Mutations in a nanobody modelled against a DUF3168 domain protein

A phenylalanine, presented on a strand among histidine, tryptophan and methionine side chains, was the landmark of the site examined here. The target was a DUF3168 domain-containing protein from Hyphomicrobiales, possibly a single domain of it, and the binder was a nanobody of 118 residues. Nothing was tested at the bench: all structures and all effects on binding were computed.

Target sequence: MASPDLELQGAIVAHLKNYAPLTALVGQKIYDRPPATAQEPYVDIGEAQCLRADAECVDGQEVYLTLHAWSTYAGGFMEVKQVADAVVQALHQYPLVLPTNRLVSINHRNTMTFRDPDGITSHAAIRFIAFTERL

Starting nanobody: QVQLQESGGGLVQPGGSLRLSCAASGSGFIIFAMGWYRQVPGKERELVATILREGIIYFADSARGRFTISRGNAKNTVYLQMNNLKPEDTAVYYCWSDQFSRDEDETWGQGTQVTVSS

In silico complex, binder last:
């Protein structure tokens, strides 16, 4: 039985790569581990965190996820916010199908936007909480 | 439930330094970000600095280059080192955490006064 966070990460990547409003912005640049050559704009999935598990998720779990959107856009936060909004639209309350676990719910929690010290790169940290259970 | 304990404020001369600290305690929570906001009377709180769970650090423009933020060994404590303080840095500084809980997504400290005057 694979861990809920691994199954959820895989399902999220697959879903986002087929979500037209997002792929219109980033193409297929949706990574679980972005390559060193990744060109902005792109999305990556940070490490998932499970609450109430010792070393890994077991049984019914709360899974906390952060996705990251990155953009190089001299005109401000517009592009990174558009990417983040597309990610939220794609995932909020979406019934992802997992291989061995059941997704009870996934909800957007918040999005924080930042500008890097170079004044060019923008970053959005997009936070979700998911509830999973074993079948 | 998360509780925040702040310390380190006080009175300092222009050009001086202060180090603020904040410890998060409690159970059943995951912290996504911690940091400081500050508030001058009659104005809204403004971000000073934040450190994300992933270790990514962001500063307000007014703090960039003069302040540093770091995390303690236990990862539930954050420090704000404030150098080259100016009178305009005078404010109440609030520790802030962005976490998951059933009732509240964020917690604020009670605030610590920083006063920079000659």
């Amino acid at each position: 039985m694979a861990s809920p966070d691994l199954e959820l990460q895989g399902a999220i990547v697959a879903h986002l790569k087929n979500y037209a409003p997002l792929t219109a912005l980033v193409g297929q640049k949706i990574y679980d581990r972005p390559p060193a050559t990744a060109q902005e704009p792109y999305v990556d999935i940070g490490e998932a965190q499970c609450l109430r598990a010792d070393a890994e998720c077991v049984d019914g779990q709360e899974v906390y996820l952060t996705l990251h959107a990155w953009s190089t856009y001299a005109g401000g936060f517009m592009e990174v916010k558009q990417v983040a909004d597309a990610v939220v639209q794609a995932l909020h309350q979406y019934p992802l199908v997992l291989p061995t676990n059941r997704l009870v719910s996934i909800n957007h929690r918040n999005t924080m936007t930042f500008r890097d010290p170079d004044g060019i790169t923008s970053h959005a940290a997009i936070r979700f909480i998911a509830f999973t259970e074993r079948l | 439930q998360v509780q925040l304990q702040e310390s380190g404020g006080g009175l300092v001369q222009p050009g001086g330094s202060l180090r603020l600290s904040c410890a998060a305690s409690g159970s059943g929570f995951i912290i996504f970000a911690m940091g400081w906001y500050r508030q001058v009377p009659g104005k809204e709180r403004e971000l000073v600095a934040t450190i994300l769970r992933e270790g990514i650090i962001y500063f307000a423009d007014s703090a960039r280059g003069r302040f540093t933020i770091s995390r303690g060994n236990a990862k539930n404590t954050v420090y704000l080192q404030m150098n080259n303080l100016k009178p305009e840095d005078t404010a109440v500084y609030y520790c802030w955490s962005d976490q998951f809980s059933r009732d509240e997504d964020e917690t604020w400290g009670q605030g610590t006064q920083v006063t920079v005057s000659s």

Positions were numbered sequentially along each chain, without an antibody numbering scheme. In the starting model, the binder's CDR2 loop covered that phenylalanine, target F114, with T50, L52 and Y58. CDR1 lay against target Q49, L51, Y64 and R127. CDR3 paired D98 with target R109 and R127, D105 with R109, and R102 with target E62. Every mutation below was in the binder, and each candidate was built on and compared with the baseline, the best design up to that point.

(1) With L to F at position 52 and Y to H at position 58, both in CDR2, the binder likely ranked above the starting design. L52 had packed against target F114 alone, whereas F52 also reached H68, H123 and A125. H58 lost the tyrosine's contact with target R115, but kept its packing on F114 and H123 and its hydrogen bond to H123, and added a bond to D116. Binder I56 also settled against target H68 and H123, while the salt bridge from R102 to target E62 was lost. A broader ring at 52 plausibly filled this aromatic patch, and histidine could serve its polar edge, although the two effects were not separated. Both mutations entered the baseline.

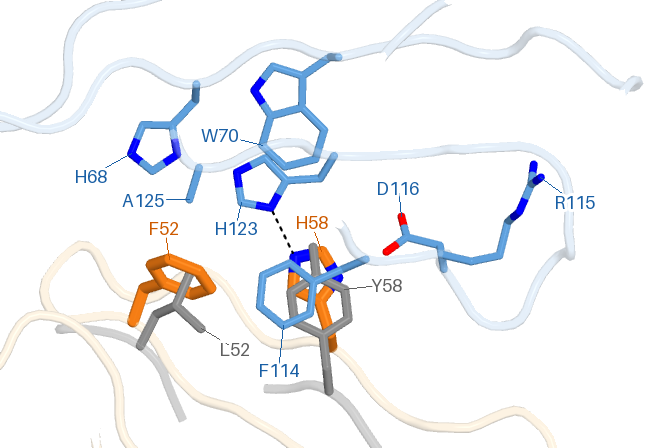
L to F at position 52 and Y to H at position 58, with old side chains in gray, new ones in orange and target residues, including H68, F114, D116 and H123, in blue. In every panel, a dashed line is a polar contact in that particular model; the discussion ignores those that don't recur across predictions.

(2) The next candidate carried F to N at position 32, in CDR1, and its predicted binding was stronger than that of the baseline. F32 had rested on target Y64 and R127; N32 instead formed a hydrogen bond to T66. Binder F52 gained contact with target M112, F100 with Q49 and R102 with E62, while T50 left F114. A small amide may have suited this partly polar spot and let the neighbouring loops seat more closely. The mutation was retained.

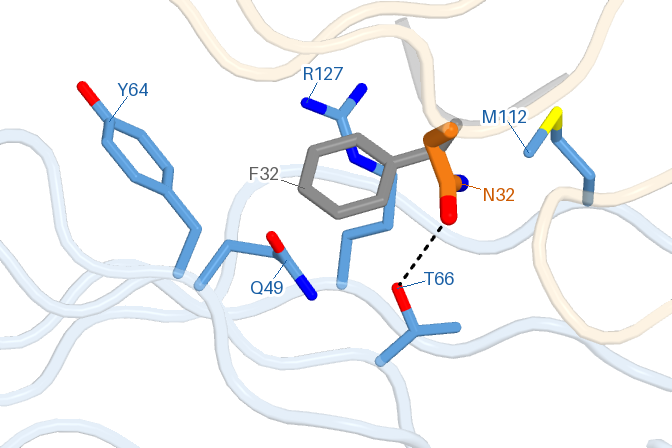
F to N at position 32, shown with target Q49, Y64, T66, M112 and R127.

(3) With R to M at position 53, in CDR2, the modelled hold on the target loosened. R53 had packed against target Q49, but M53 made no consistent contact, and binder F100 also came away from Q49. Methionine is long but uncharged, and was perhaps a poorer match for a polar surface that included target E47. The baseline was kept.

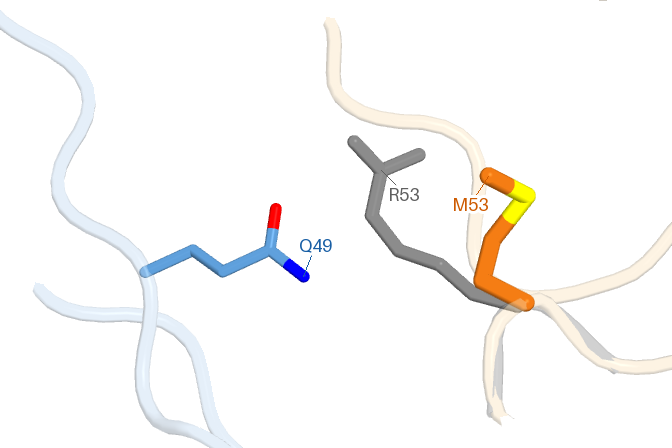
R to M at position 53, shown with target Q49.

(4) The candidate combining R to M at position 53, S to R at position 101 and R to Y at position 102 was predicted to bind far worse. Here M53 did pack on target Q49, although binder F100 again lost that contact. In CDR3, S101 had only grazed target L51, Y64 and R109, and R101 made a backbone hydrogen bond to R109. Y102 gave up the arginine's packing and salt bridge with target E62 and merely brushed R109. Binder D61 gained contact with target P117. The lost charge pair was a plausible cost, but this candidate alone could not apportion the effect. None of the mutations was adopted.

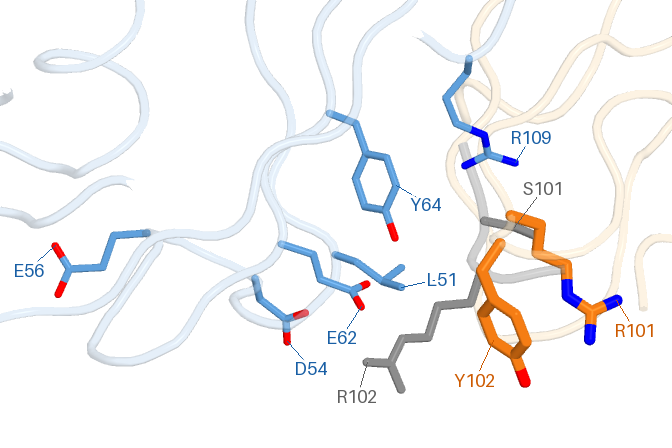
S to R at position 101 and R to Y at position 102, shown with target residues including L51, E62, Y64 and R109.

(5) When R to M at position 53 and R to Y at position 102 were introduced, the computed verdict was impairment. M53 packed on target Q49, and Y102 replaced the salt bridge to E62 with packing and a neutral hydrogen bond. Binder D61 again met target P117, but H58 lost its bond to D116 and F100 its contact with Q49. The decline was milder than in candidate 4, which differed only by R101, so that arginine appeared harmful in this background. Since M53 was unfavourable by itself, the cost of Y102 remained uncertain. The baseline stood.

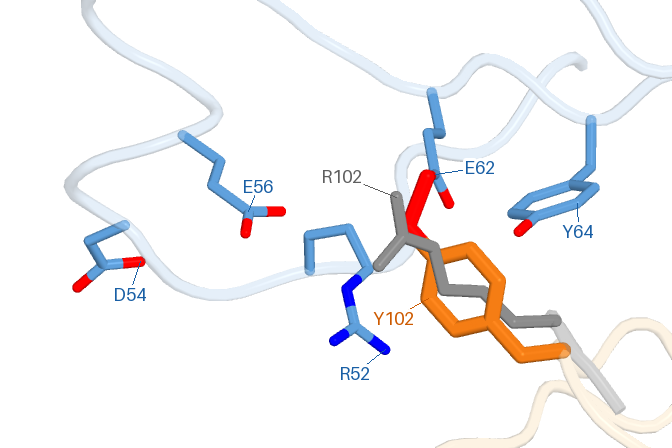
R to Y at position 102, shown with target residues including D54, E56, E62 and Y64.

(6) Once Q to P at position 99 was made, in CDR3, the binder was expected to bind worse. P99 preserved the glutamine's backbone hydrogen bond to target R127 and added one to R109. Binder N32 gained packing on R127 and E104 a backbone bond to R109, but F52 lost target M112, D98 its packing on R127, and F100 its contact with Q49. Proline restricts the backbone and may have shifted the loop, though these mixed changes did not clearly explain the result. The candidate was set aside.

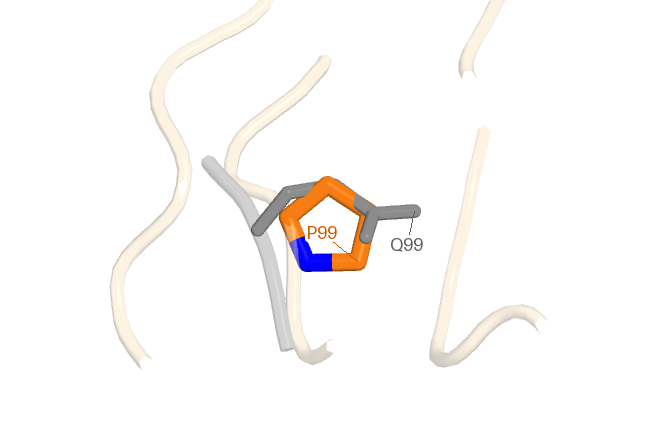
Q to P at position 99, with no target residue near enough to be drawn.

(7) With F to Y at position 52, the binder likely ranked far below the baseline. F52 had packed against target H68, M112, F114, H123 and A125, of which Y52 retained only F114 and A125. Binder D98 also lost contact with M112. The sole chemical difference was a hydroxyl group, which suggested a snug site with little room for an extra polar atom at the tip of the ring. Phenylalanine was kept.

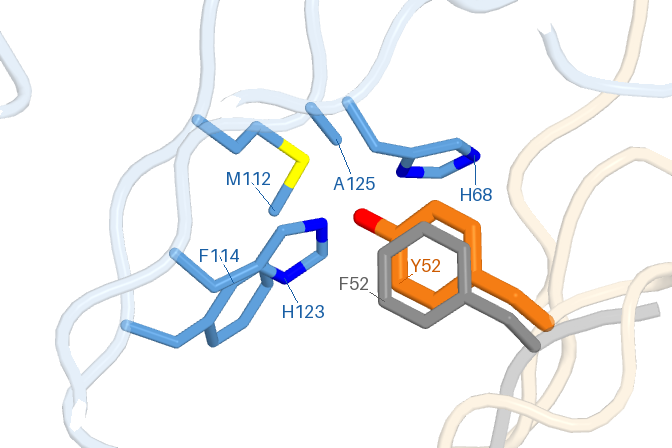
F to Y at position 52, shown with target H68, M112, F114, H123 and A125.

(8) This candidate carried Q to P at position 99, S to R at position 101 and R to Y at position 102, and its predicted binding was far weaker than the baseline's. No reliable bound arrangement emerged, so new contacts could not be assigned. The original residues had supplied a backbone bond to target R127 from Q99 and a salt bridge to E62 from R102. Constraining CDR3 while removing that charge pair may have been too disruptive. The baseline was unchanged.

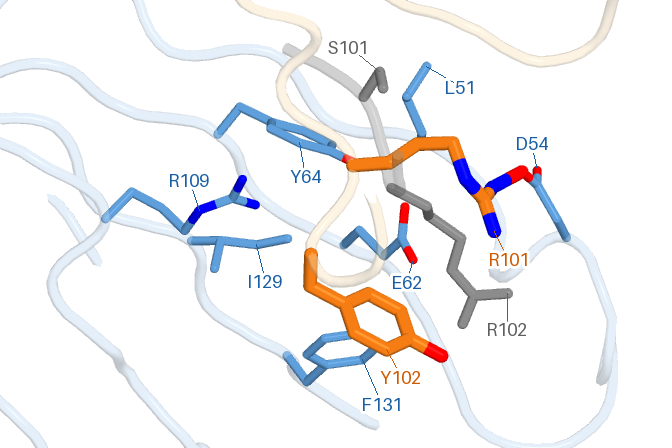
S to R at position 101 and R to Y at position 102, shown with target residues including L51, E62, Y64 and R109.

(9) With I to V at position 57, in CDR2, the modelled hold on the target was essentially unchanged. I57 had only skimmed target D116, and V57 made no lasting contact. Removing a methyl group from so peripheral a side chain presumably mattered little. Isoleucine stayed in the baseline.

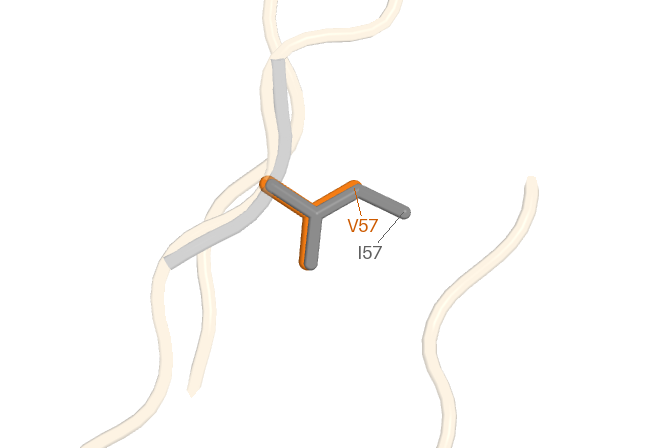
I to V at position 57, with no target residue within drawing range.

(10) The candidate with F to E at position 52, I to V at position 56 and F to L at position 59 was predicted to bind far worse. The model could not place it on the target with confidence. In the baseline, F52 had filled the patch around target F114, I56 had packed on H68, W70 and H123, and F59 had touched P117. A carboxylate in the snug site at 52 was the likeliest culprit, but shrinking the other two side chains could also have contributed. All were discarded.

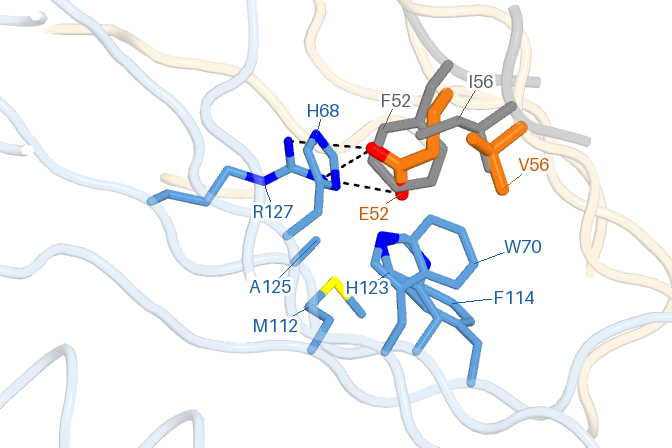
F to E at position 52 and I to V at position 56, shown with target residues including H68, W70, F114 and H123.

(11) When H to K at position 58 was introduced, the computed verdict was severe impairment. H58 had packed on target F114 and H123 and hydrogen-bonded to D116 and H123; with K58, no dependable complex was obtained. Lysine might in principle have paired with D116, but both tyrosine and histidine had supported a defined interface, suggesting that a flat ring with a polar group mattered more than positive charge. Histidine was kept.

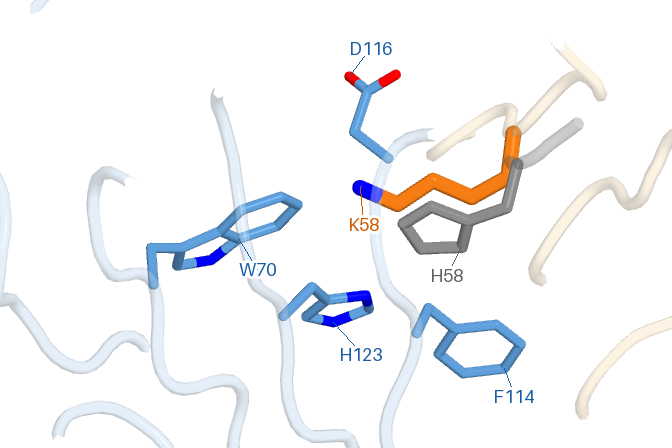
H to K at position 58, shown with target W70, F114, D116 and H123.

(12) Once I to L at position 56, F to W at position 59 and F to V at position 100 were made, the binder was expected to bind far worse. Its position on the target was too uncertain to describe. F100, in CDR3, had packed against target Q49, Y64 and R127, a spread that valine would probably struggle to cover. The altered shapes at 56 and 59, previously against target W70 and P117 respectively, could also have been responsible. The baseline was retained.

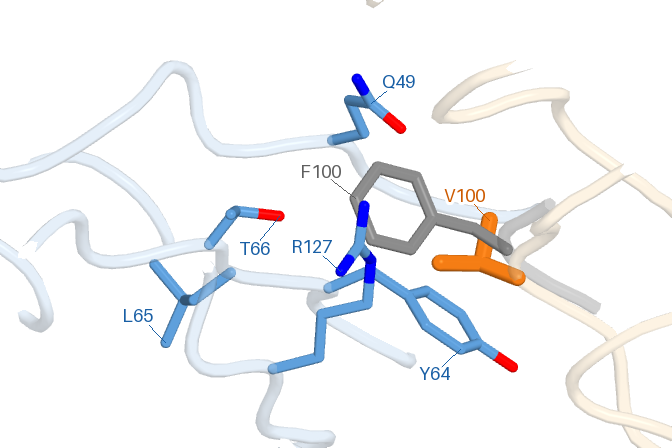
F to V at position 100, shown with target Q49, Y64, L65, T66 and R127.

(13) With G to S at position 28, D to G at position 103 and D to K at position 105, the binder likely ranked below the baseline. Positions 28 and 103 remained marginal, near target L51 and R109 respectively. D105 had formed salt bridges with target R109 and R127 and a hydrogen bond to N110. K105 packed on R109 and bonded to its backbone, but brought like charges together. Binder F100 lost packing on target Q49, and R102 on E62. The charge reversal was the most plausible cause, though it was not isolated. Nothing was carried forward.

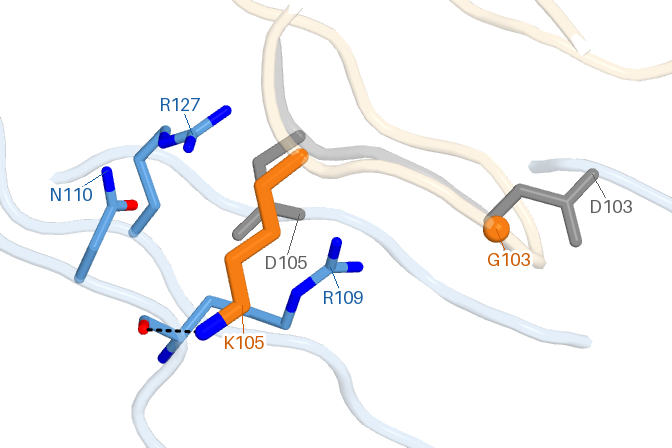
D to G at position 103 and D to K at position 105, shown with target R109, N110 and R127.

(14) This candidate carried F to Y at position 52, F to Y at position 100 and D to S at position 105, and its predicted binding was weaker than the baseline's. Y52 again lost target M112 and H123, and S105 gave up the aspartate's salt bridges and hydrogen bond. Y100 kept the phenylalanine's contacts, adding target L65 and a hydrogen bond to T66, while binder S101 and R102 gained backbone bonds to Y64. Binder H58 lost its bond to target D116, and D98 its contact with M112. The decline was smaller than with Y52 alone, so the CDR3 mutations may jointly have compensated in part. The baseline stood.

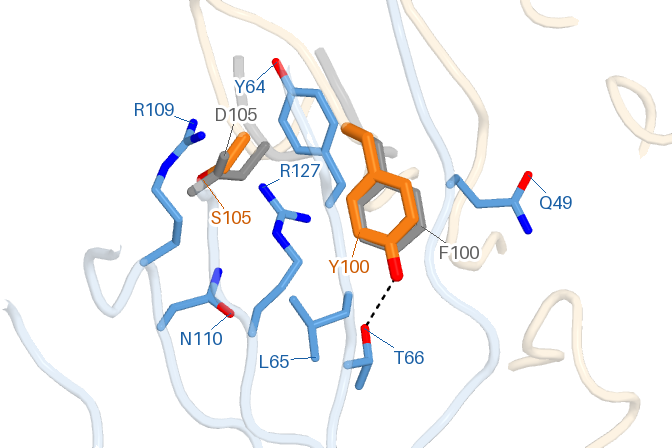
F to Y at position 100 and D to S at position 105, shown with target residues including Y64, T66, R109 and R127.

(15) With A to I at position 33, Q to P at position 99 and S to R at position 101, the modelled hold on the target tightened. A33, in CDR1, had made no consistent contact, whereas I33 packed on target M112. P99 lost the backbone bond to target R127, and R101 lay against L51 and Y64, which serine had only grazed. Binder N32 moved its hydrogen bond from target T66 to R127, R53 formed a salt bridge with E47, and E54 packed on E47, while I30 lost packing on Q49 and L51. P99 and R101 had both appeared in unfavourable candidates, so their value seemed to depend on context, perhaps on having I33 or keeping R102. No single mutation could be credited, and all three were adopted.

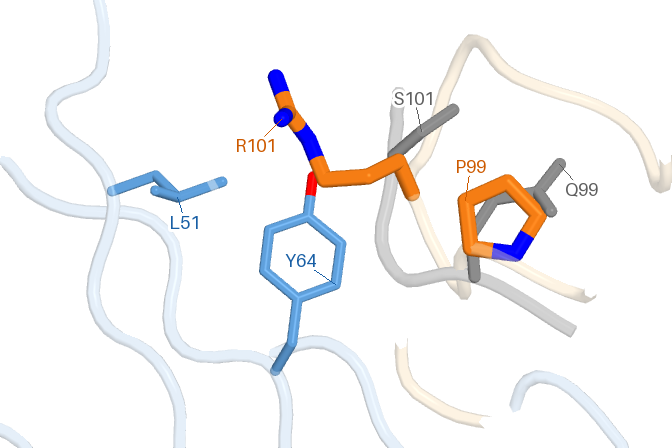
Q to P at position 99 and S to R at position 101, shown with target L51 and Y64.

Candidate 15 was the best design overall. It differed from the start by N32, I33, F52, H58, P99 and R101, had a confidently modelled interface, and was predicted to bind far better.

Final nanobody: QVQLQESGGGLVQPGGSLRLSCAASGSGFIINIMGWYRQVPGKERELVATIFREGIIHFADSARGRFTISRGNAKNTVYLQMNNLKPEDTAVYYCWSDPFRRDEDETWGQGTQVTVSS

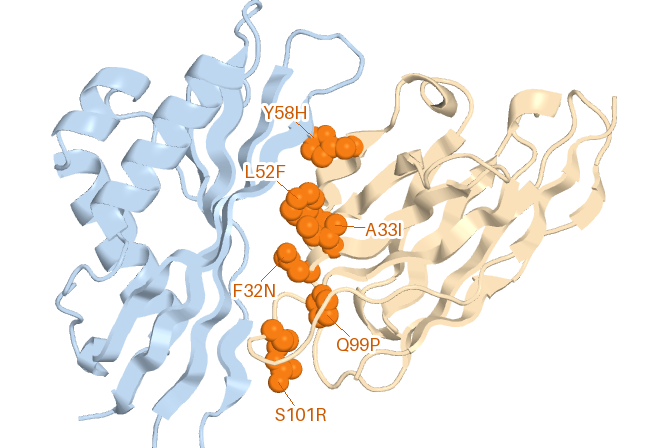
The whole final complex, with the target in pale blue, the binder in pale orange and side chains that differ from the start as orange spheres.

Taken together, the predictions favoured a binder that covered the patch around target F114 with closely fitting CDR2 side chains: phenylalanine at 52, a hydrogen-bonding ring at 58 reaching D116 and H123, and isoleucine at 56 against H68 and W70. In CDR1 they favoured a small polar residue at 32, and the best design added a branched hydrophobic one at 33 against target M112. Its F100 spanned target Y64, L65, R109, R127, F128 and I129, and complementary charges completed the interface: binder R53 with target E47, D98 with R127, and R102 with E62. The clearest things to avoid were tyrosine at 52, lysine at 58, methionine at 53 and proline at 99 on its own. Glutamate at 52, valine at 100, tyrosine at 102 and loss of the aspartate at 105 were disfavoured only in combinations, so the evidence against each was weaker.